# Editing a minibinder against a Hahella acetyltransferase

The starting design is an 89-residue minibinder that lays its second helix across strands of its target, a histone acetyltransferase HPA2/related acetyltransferase from Hahella. All structures and binding effects described here are computed, and none is measured.

Target sequence: MKIRRAFSEECVVLSEIAMESKAVWGYSQEFMDACQAELTYSEDYMSRHTVYTAVARSGEIAGFYSLRALSPVCTEMDALFVRPDYMRQGVGRALIEHAVLWAYQCGYHLMMIQGDPNAAGFYQTFGATLIGYADSTRFPGRKLPLFQIALIDQVSAISASL

Starting design: MKRIRRADFKLTLGDGDTLEFTYNPELTGLPEDEDDPEVITEAAIKLFIEHARKVLPPEKADGRLDTFAFMLMKQMENLIEEEEAEANQ

Folding the sequences together gives this model.
């Protein structure tokens, strides 16, 4: 498994991975159809975000993450998705650890995440702290947890595994 | 497209800490016809930061400011999407 910067033309396959990954939580087809626009990435999106892929030995993209700057010291993880066939194999951990190290090395202090409620435990395993909720206008009544990661605190734990 | 003219936000953190903010697009300096959601959101965050520094206790302005700003950003994105959907009806 190798982590590398995504190519812009990979936006189509990344969009497929995001839809497949989100569907694992058992959302209805109606819900998944409503998410499609949000989970369809363009080449413009790829150019405006920092996107890294985890690539299996076969050359298949197993998963990806994307970041965007919020301020000189704060970045958002806008996406983190793993293809269902590669779940529970450490790909998600490798991606978020890479993102934390990359962001810290770029000078960021904080990483912010609006997560799927079903992924809250995963983020909290990597030191994310629940800071509140955002309301979904697309799905009234749905609240999306908001997390933050203090990058300095997590870099020490990750660097022991390099 | 005349989107996001003036909007009131109430930003409440998980510990109950709350900050209110009124977005006024006339203060952004953006063209009246600006319709790029990311440009609009960035301008709103800039205005929010100026407001928050005036109303937050100094000891909170550090880490809390970025947290409130992130929450505003997500609410702005939702509001822009809602107005775009209405415009396309």

On helix 2, binder F70 sits among target L70, E76, M112, I113 and L146. Binder K74, E77 and E81 form salt bridges with target E76, R68 and R138, respectively. Elsewhere, binder G14 shares a backbone hydrogen bond with target I131, and binder E38 pairs with target R48.

Each mutant is built on and compared with the best design so far, the incumbent. Edits always refer to binder positions.

## F70->Q

Problem: Binder F70 fills a largely hydrophobic patch around target L70, M112 and L146. What does polar glutamine do there?

Solution: The mutant ranks far worse and cannot be placed reliably on the target. The patch probably needs a broad ring to cover it.

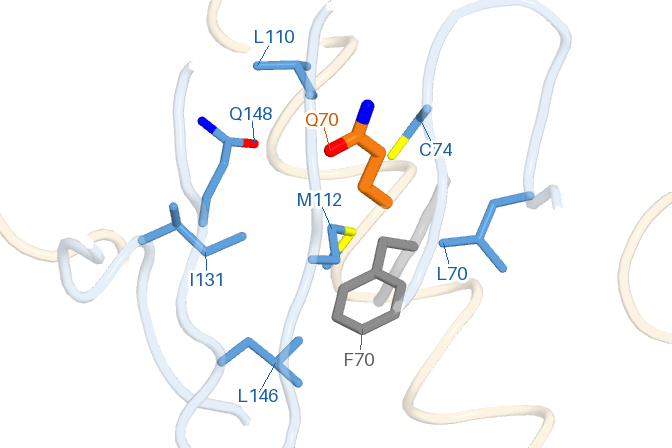
F70->Q near target L70, M112 and L146, with the old side chain gray, the new one orange and target residues blue. In every panel, a dashed line is a polar contact in that particular model; the discussion ignores those that don't recur across predictions.

## Q75->K

Problem: Binder Q75, on helix 2, has no consistent target contact. Does lysine make a difference?

Solution: Predicted binding is improved, and the mutant becomes the incumbent. K75 only grazes target Y133, too little to explain the gain.

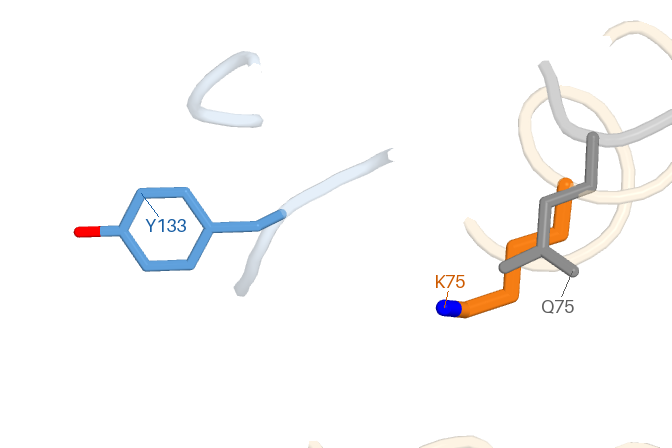
Q75->K beside target Y133.

## D66->F/M71->F

Problem: On helix 2, binder D66 rests against target C74, and binder M71 against target L146. How do two phenylalanines fare?

Solution: This mutant is expected to be a much weaker binder, and its placement is uncertain. Rigid rings may crowd the helix off the surface, but either edit could be responsible.

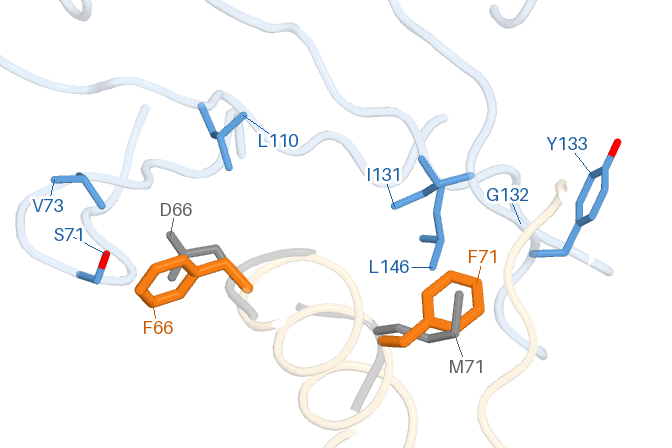
D66->F/M71->F near target V73, L110 and L146.

## T12->W/K74->R

Problem: Binder T12, on strand 1, brushes target I131. Binder K74 pairs with target E76 and touches Q114, close to the like-charged R68. What happens when both grow?

Solution: The pair ranks far worse, with no dependable binding geometry. Added bulk is a possible cause, though the two edits cannot be separated here.

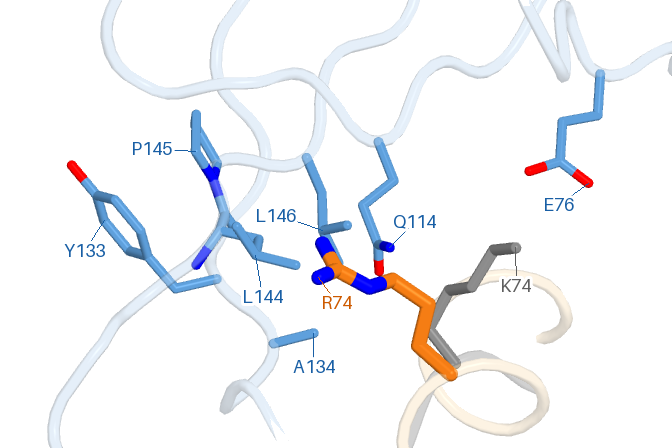
K74->R, laid onto the earlier design's pose, near target E76, Q114 and L146.

## G14->Y/M71->I

Problem: Binder G14, in a loop, hydrogen-bonds through its backbone to target I131, while binder M71 touches target L146. What follows from adding a ring and a branched side chain?

Solution: Predicted binding is reduced, and no trustworthy arrangement emerges. Tyrosine might crowd the loop, or isoleucine might fit less well than flexible methionine.

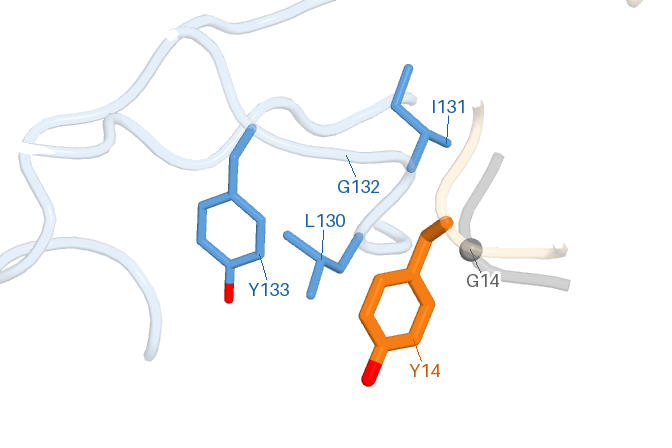
G14->Y near target L130, I131 and G132.

## D66->S

Problem: Binder D66 lies against target C74. How does small, uncharged serine compare?

Solution: It is predicted to bind worse. S66 makes only glancing contact with target L110 and M112, so it may leave this site underfilled.

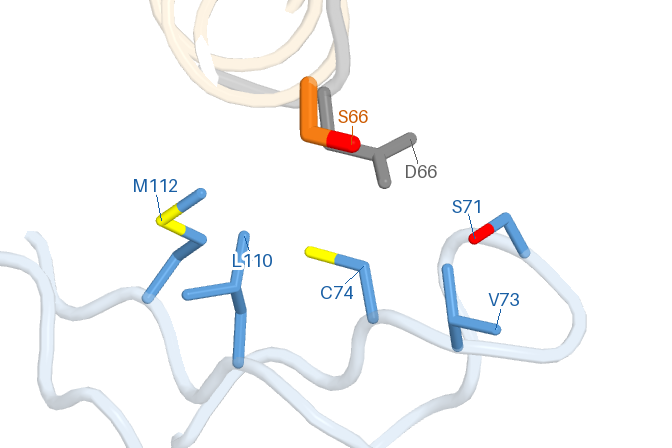
D66->S near target C74, L110 and M112.

## F70->P/K74->F

Problem: Binder F70 covers the patch around target M112, and binder K74 pairs with target E76. What do proline and phenylalanine do in their places?

Solution: Predicted binding is greatly reduced, and the binder's position is unresolved. Proline tends to disrupt helices and phenylalanine cannot form a salt bridge, so both may contribute.

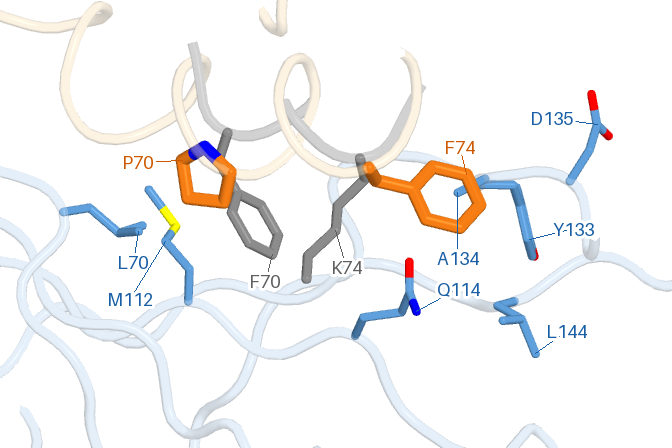
F70->P/K74->F, laid onto the earlier design's pose, near target L70, M112 and Q114.

## F70->Y

Problem: Besides its hydrophobic neighbors, binder F70 touches target E76. What does adding a hydroxyl change?

Solution: The mutant ranks better and takes over as incumbent. Y70 keeps most of the packing, touches target I131 in place of I113, and hydrogen-bonds to target E76 and the backbone of Q114. Binder D66 loses target C74. Tyrosine probably suits the site because it supplies both the ring that glutamine lacked and a polar tip.

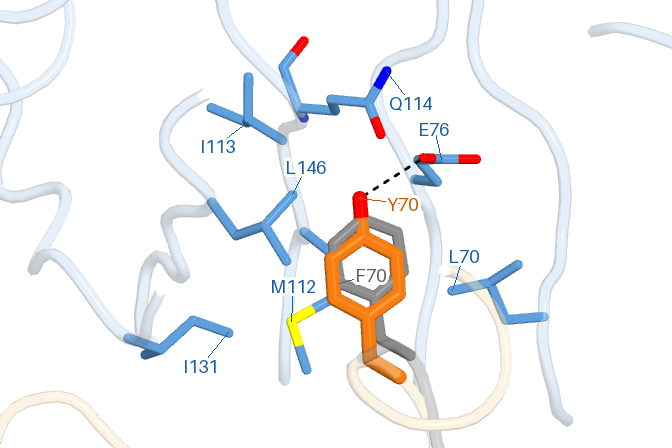
F70->Y among target L70, E76, M112, Q114 and L146.

## G14->V

Problem: Binder G14 has only its backbone hydrogen bond with target I131. What does a valine side chain bring?

Solution: Predicted binding is essentially unchanged, so glycine stays. V14 keeps the bond and nestles against target L130 and I131, while binder Y70 regains target I113. Strain in the loop may offset the extra packing.

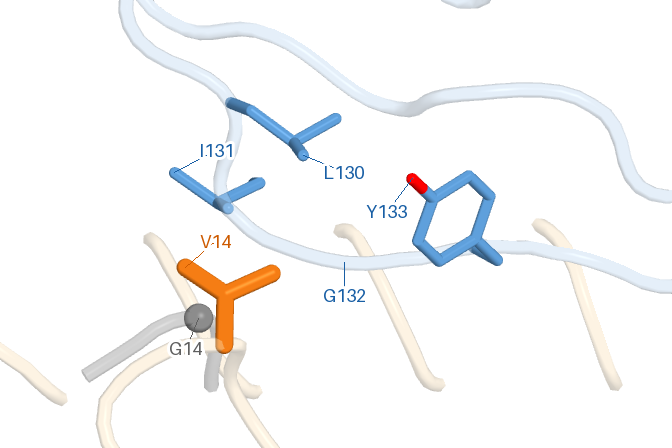
G14->V beside target L130 and I131.

## E77->R

Problem: Binder E77, on helix 2, forms a salt bridge with target R68. What follows from reversing its charge?

Solution: The mutant is predicted to bind far worse. R77 puts positive charge beside target R68, probably turning attraction into repulsion. Binder N78 also loses a backbone hydrogen bond with target T137.

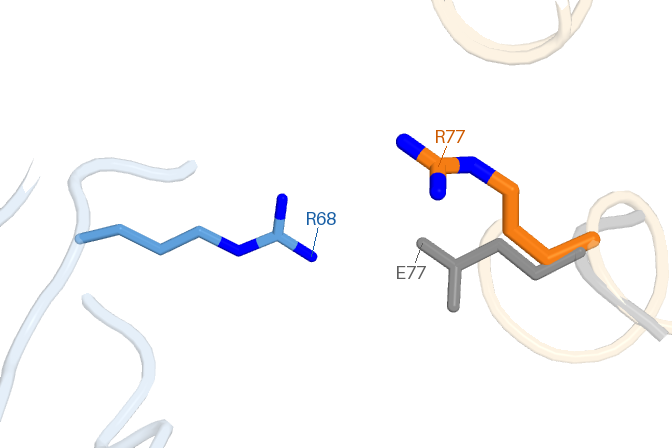
E77->R beside target R68.

## T67->I

Problem: Binder T67, on helix 2, leans on target I131 and hydrogen-bonds to target Q148. How does isoleucine, also branched but nonpolar, compare?

Solution: It ranks far worse. I67 still touches target I131 but cannot bond to Q148, which suggests that the threonine hydroxyl matters.

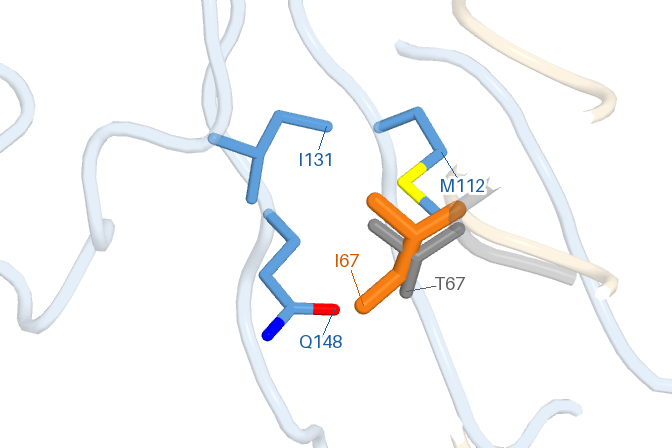
T67->I near target I131 and Q148.

## G14->A/E82->R

Problem: Binder G14 bonds to the backbone of target I131, and binder E82, on helix 2, touches target T137. What do a methyl group and a charge reversal do together?

Solution: The result is expected to be a stronger binder, and both edits enter the incumbent. A14 keeps the backbone bond and adds contact with target L130 and I131. R82 has no lasting target contact, and binder N78 loses its backbone bond with target T137. Alanine's compact packing may help, but neither edit can be credited alone.

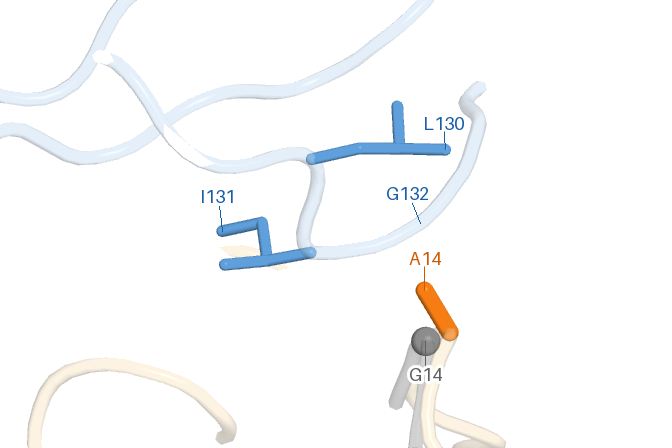
G14->A beside target L130 and I131.

## A14->V/E50->K

Problem: Binder A14 sits against target L130 and I131, while binder E50, on helix 1, makes no regular target contact. How do valine and lysine fare?

Solution: This combination ranks worse. V14 keeps alanine's contacts, K50 finds no steady partner, and binder M71 picks up target L146. These contacts do not account for the decline.

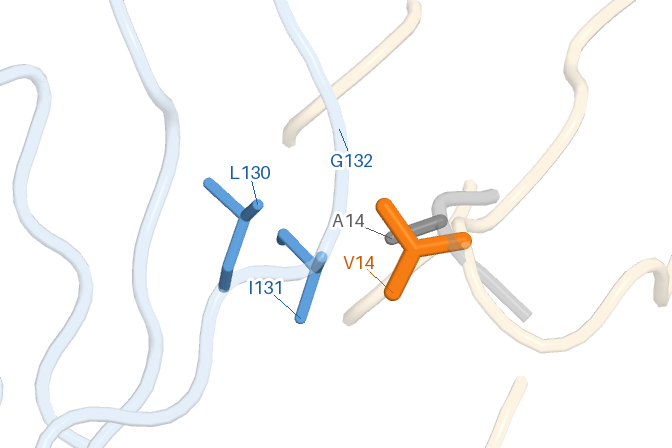
A14->V near target L130, I131 and G132.

## K74->R

Problem: Binder K74 pairs with target E76 and touches Q114 and L146, with R68 nearby. What does arginine do on its own?

Solution: Predicted binding is reduced. R74 keeps the salt bridge and adds a hydrogen bond to target Q114, while binder M71 takes over the contact with target L146. The broader charged group may fit less comfortably near target R68, despite the extra bond.

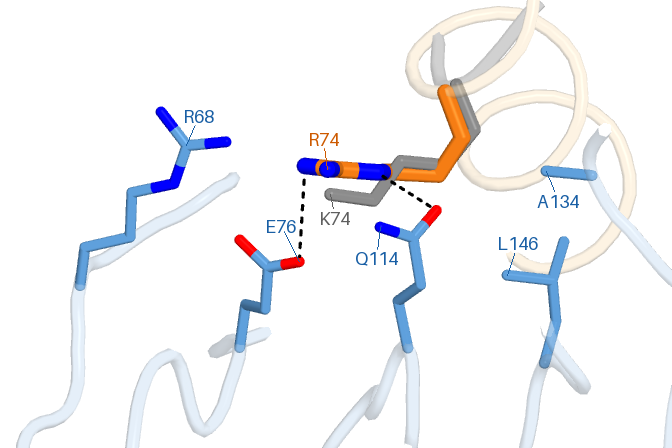
K74->R among target R68, E76, Q114 and L146.

## A14->V

Problem: Binder A14 touches target L130 and I131 and bonds to the latter's backbone. What happens with valine as the only edit?

Solution: The mutant ranks far worse and has no reliable placement. Tight space is a tentative explanation at best: valine stayed in contact alongside K50, and matched glycine in an earlier incumbent. Its effect seems to depend on the surrounding sequence.

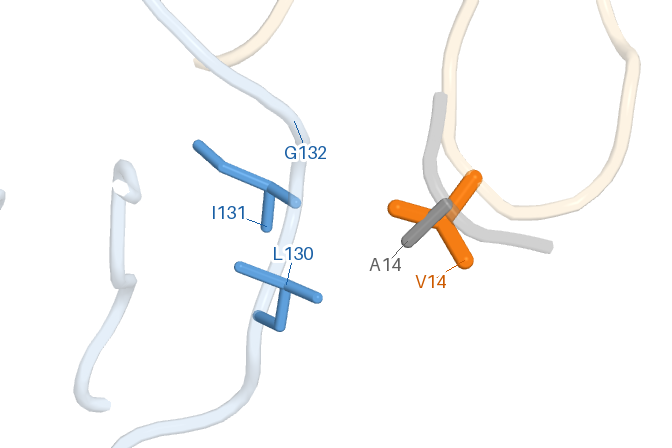
A14->V beside target L130 and I131.

## D66->K

Problem: Binder D66 now rests on target L110. How does a long, positive side chain compare?

Solution: A weaker binder is expected. K66 still touches target L110, and the contact with target L146 passes from binder K74 to M71. Serine and lysine both remove a negative charge, which may matter, although no salt bridge explains the preference.

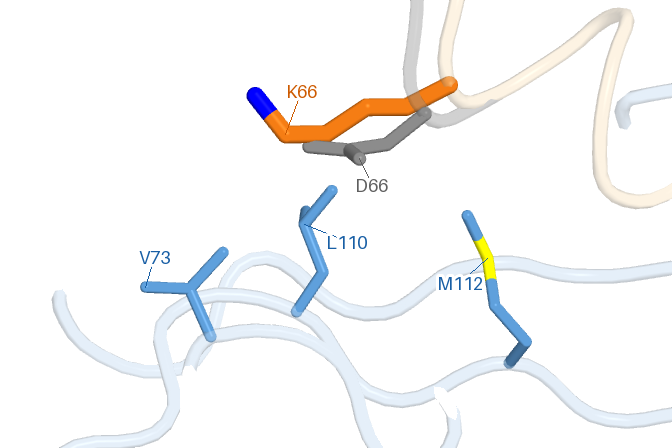
D66->K near target V73, L110 and M112.

## A14->Y

Problem: Binder A14 presents a methyl group to target L130 and I131. What does an aromatic ring do there?

Solution: Predicted binding is sharply reduced, and the complex cannot be modelled with confidence. Tyrosine is probably too large for this close backbone approach, consistent with the earlier mutant carrying it.

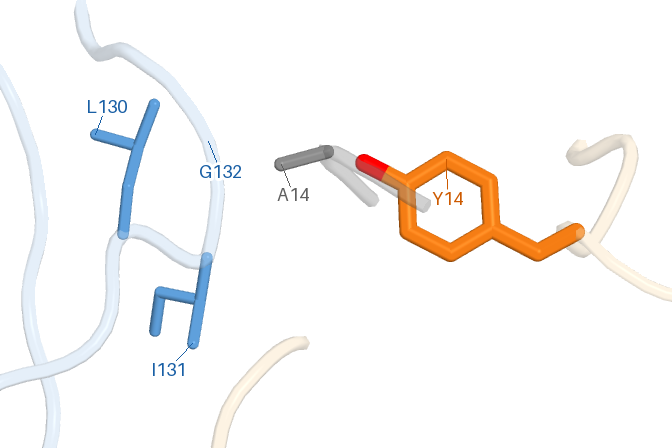
A14->Y, laid onto the earlier design's pose, near target L130, I131 and G132.

## The final design

The overall best carries G14->A/F70->Y/Q75->K/E82->R. It ranks far better than the start, and its interface is predicted with confidence.

Final design: MKRIRRADFKLTLADGDTLEFTYNPELTGLPEDEDDPEVITEAAIKLFIEHARKVLPPEKADGRLDTFAYMLMKKMENLIEREEAEANQ

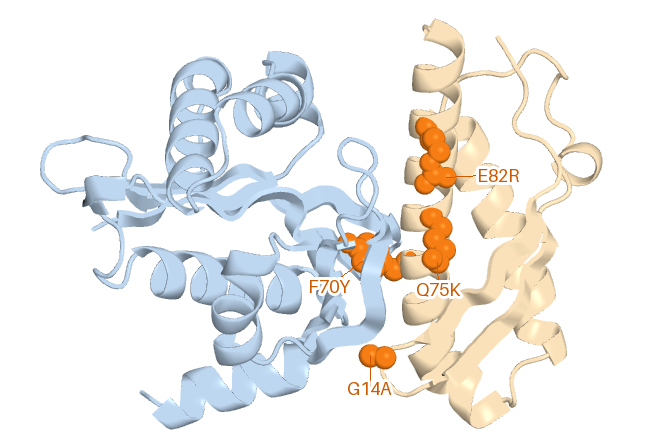
The final complex, with the target pale blue, the binder pale orange and side chains that differ from the start as orange spheres.

## What this target wants

The predictions favor a helix laid across the target's strands and anchored by an aromatic ring at binder position 70. Tyrosine does best, covering target L70, M112 and L146 while bonding to E76 and the Q114 backbone. Around it, they favor binder T67 for its hydrogen bond to target Q148, binder K74 opposite target E76, and acidic binder E77 opposite target R68.

In the loop, small binder A14 preserves the backbone bond with target I131, though it was only introduced together with R82. Binder D66 and K75 are preferred for reasons the contacts leave unclear. Binder E38, M73, N78 and E81 also meet the target but were never varied, and M71 changed only in pairs.

The predictions argue against losing the ring at binder position 70 or the hydroxyl at 67, placing bulky side chains at 14, exchanging lysine for arginine at 74, and putting positive charge at 77, where it faces target R68.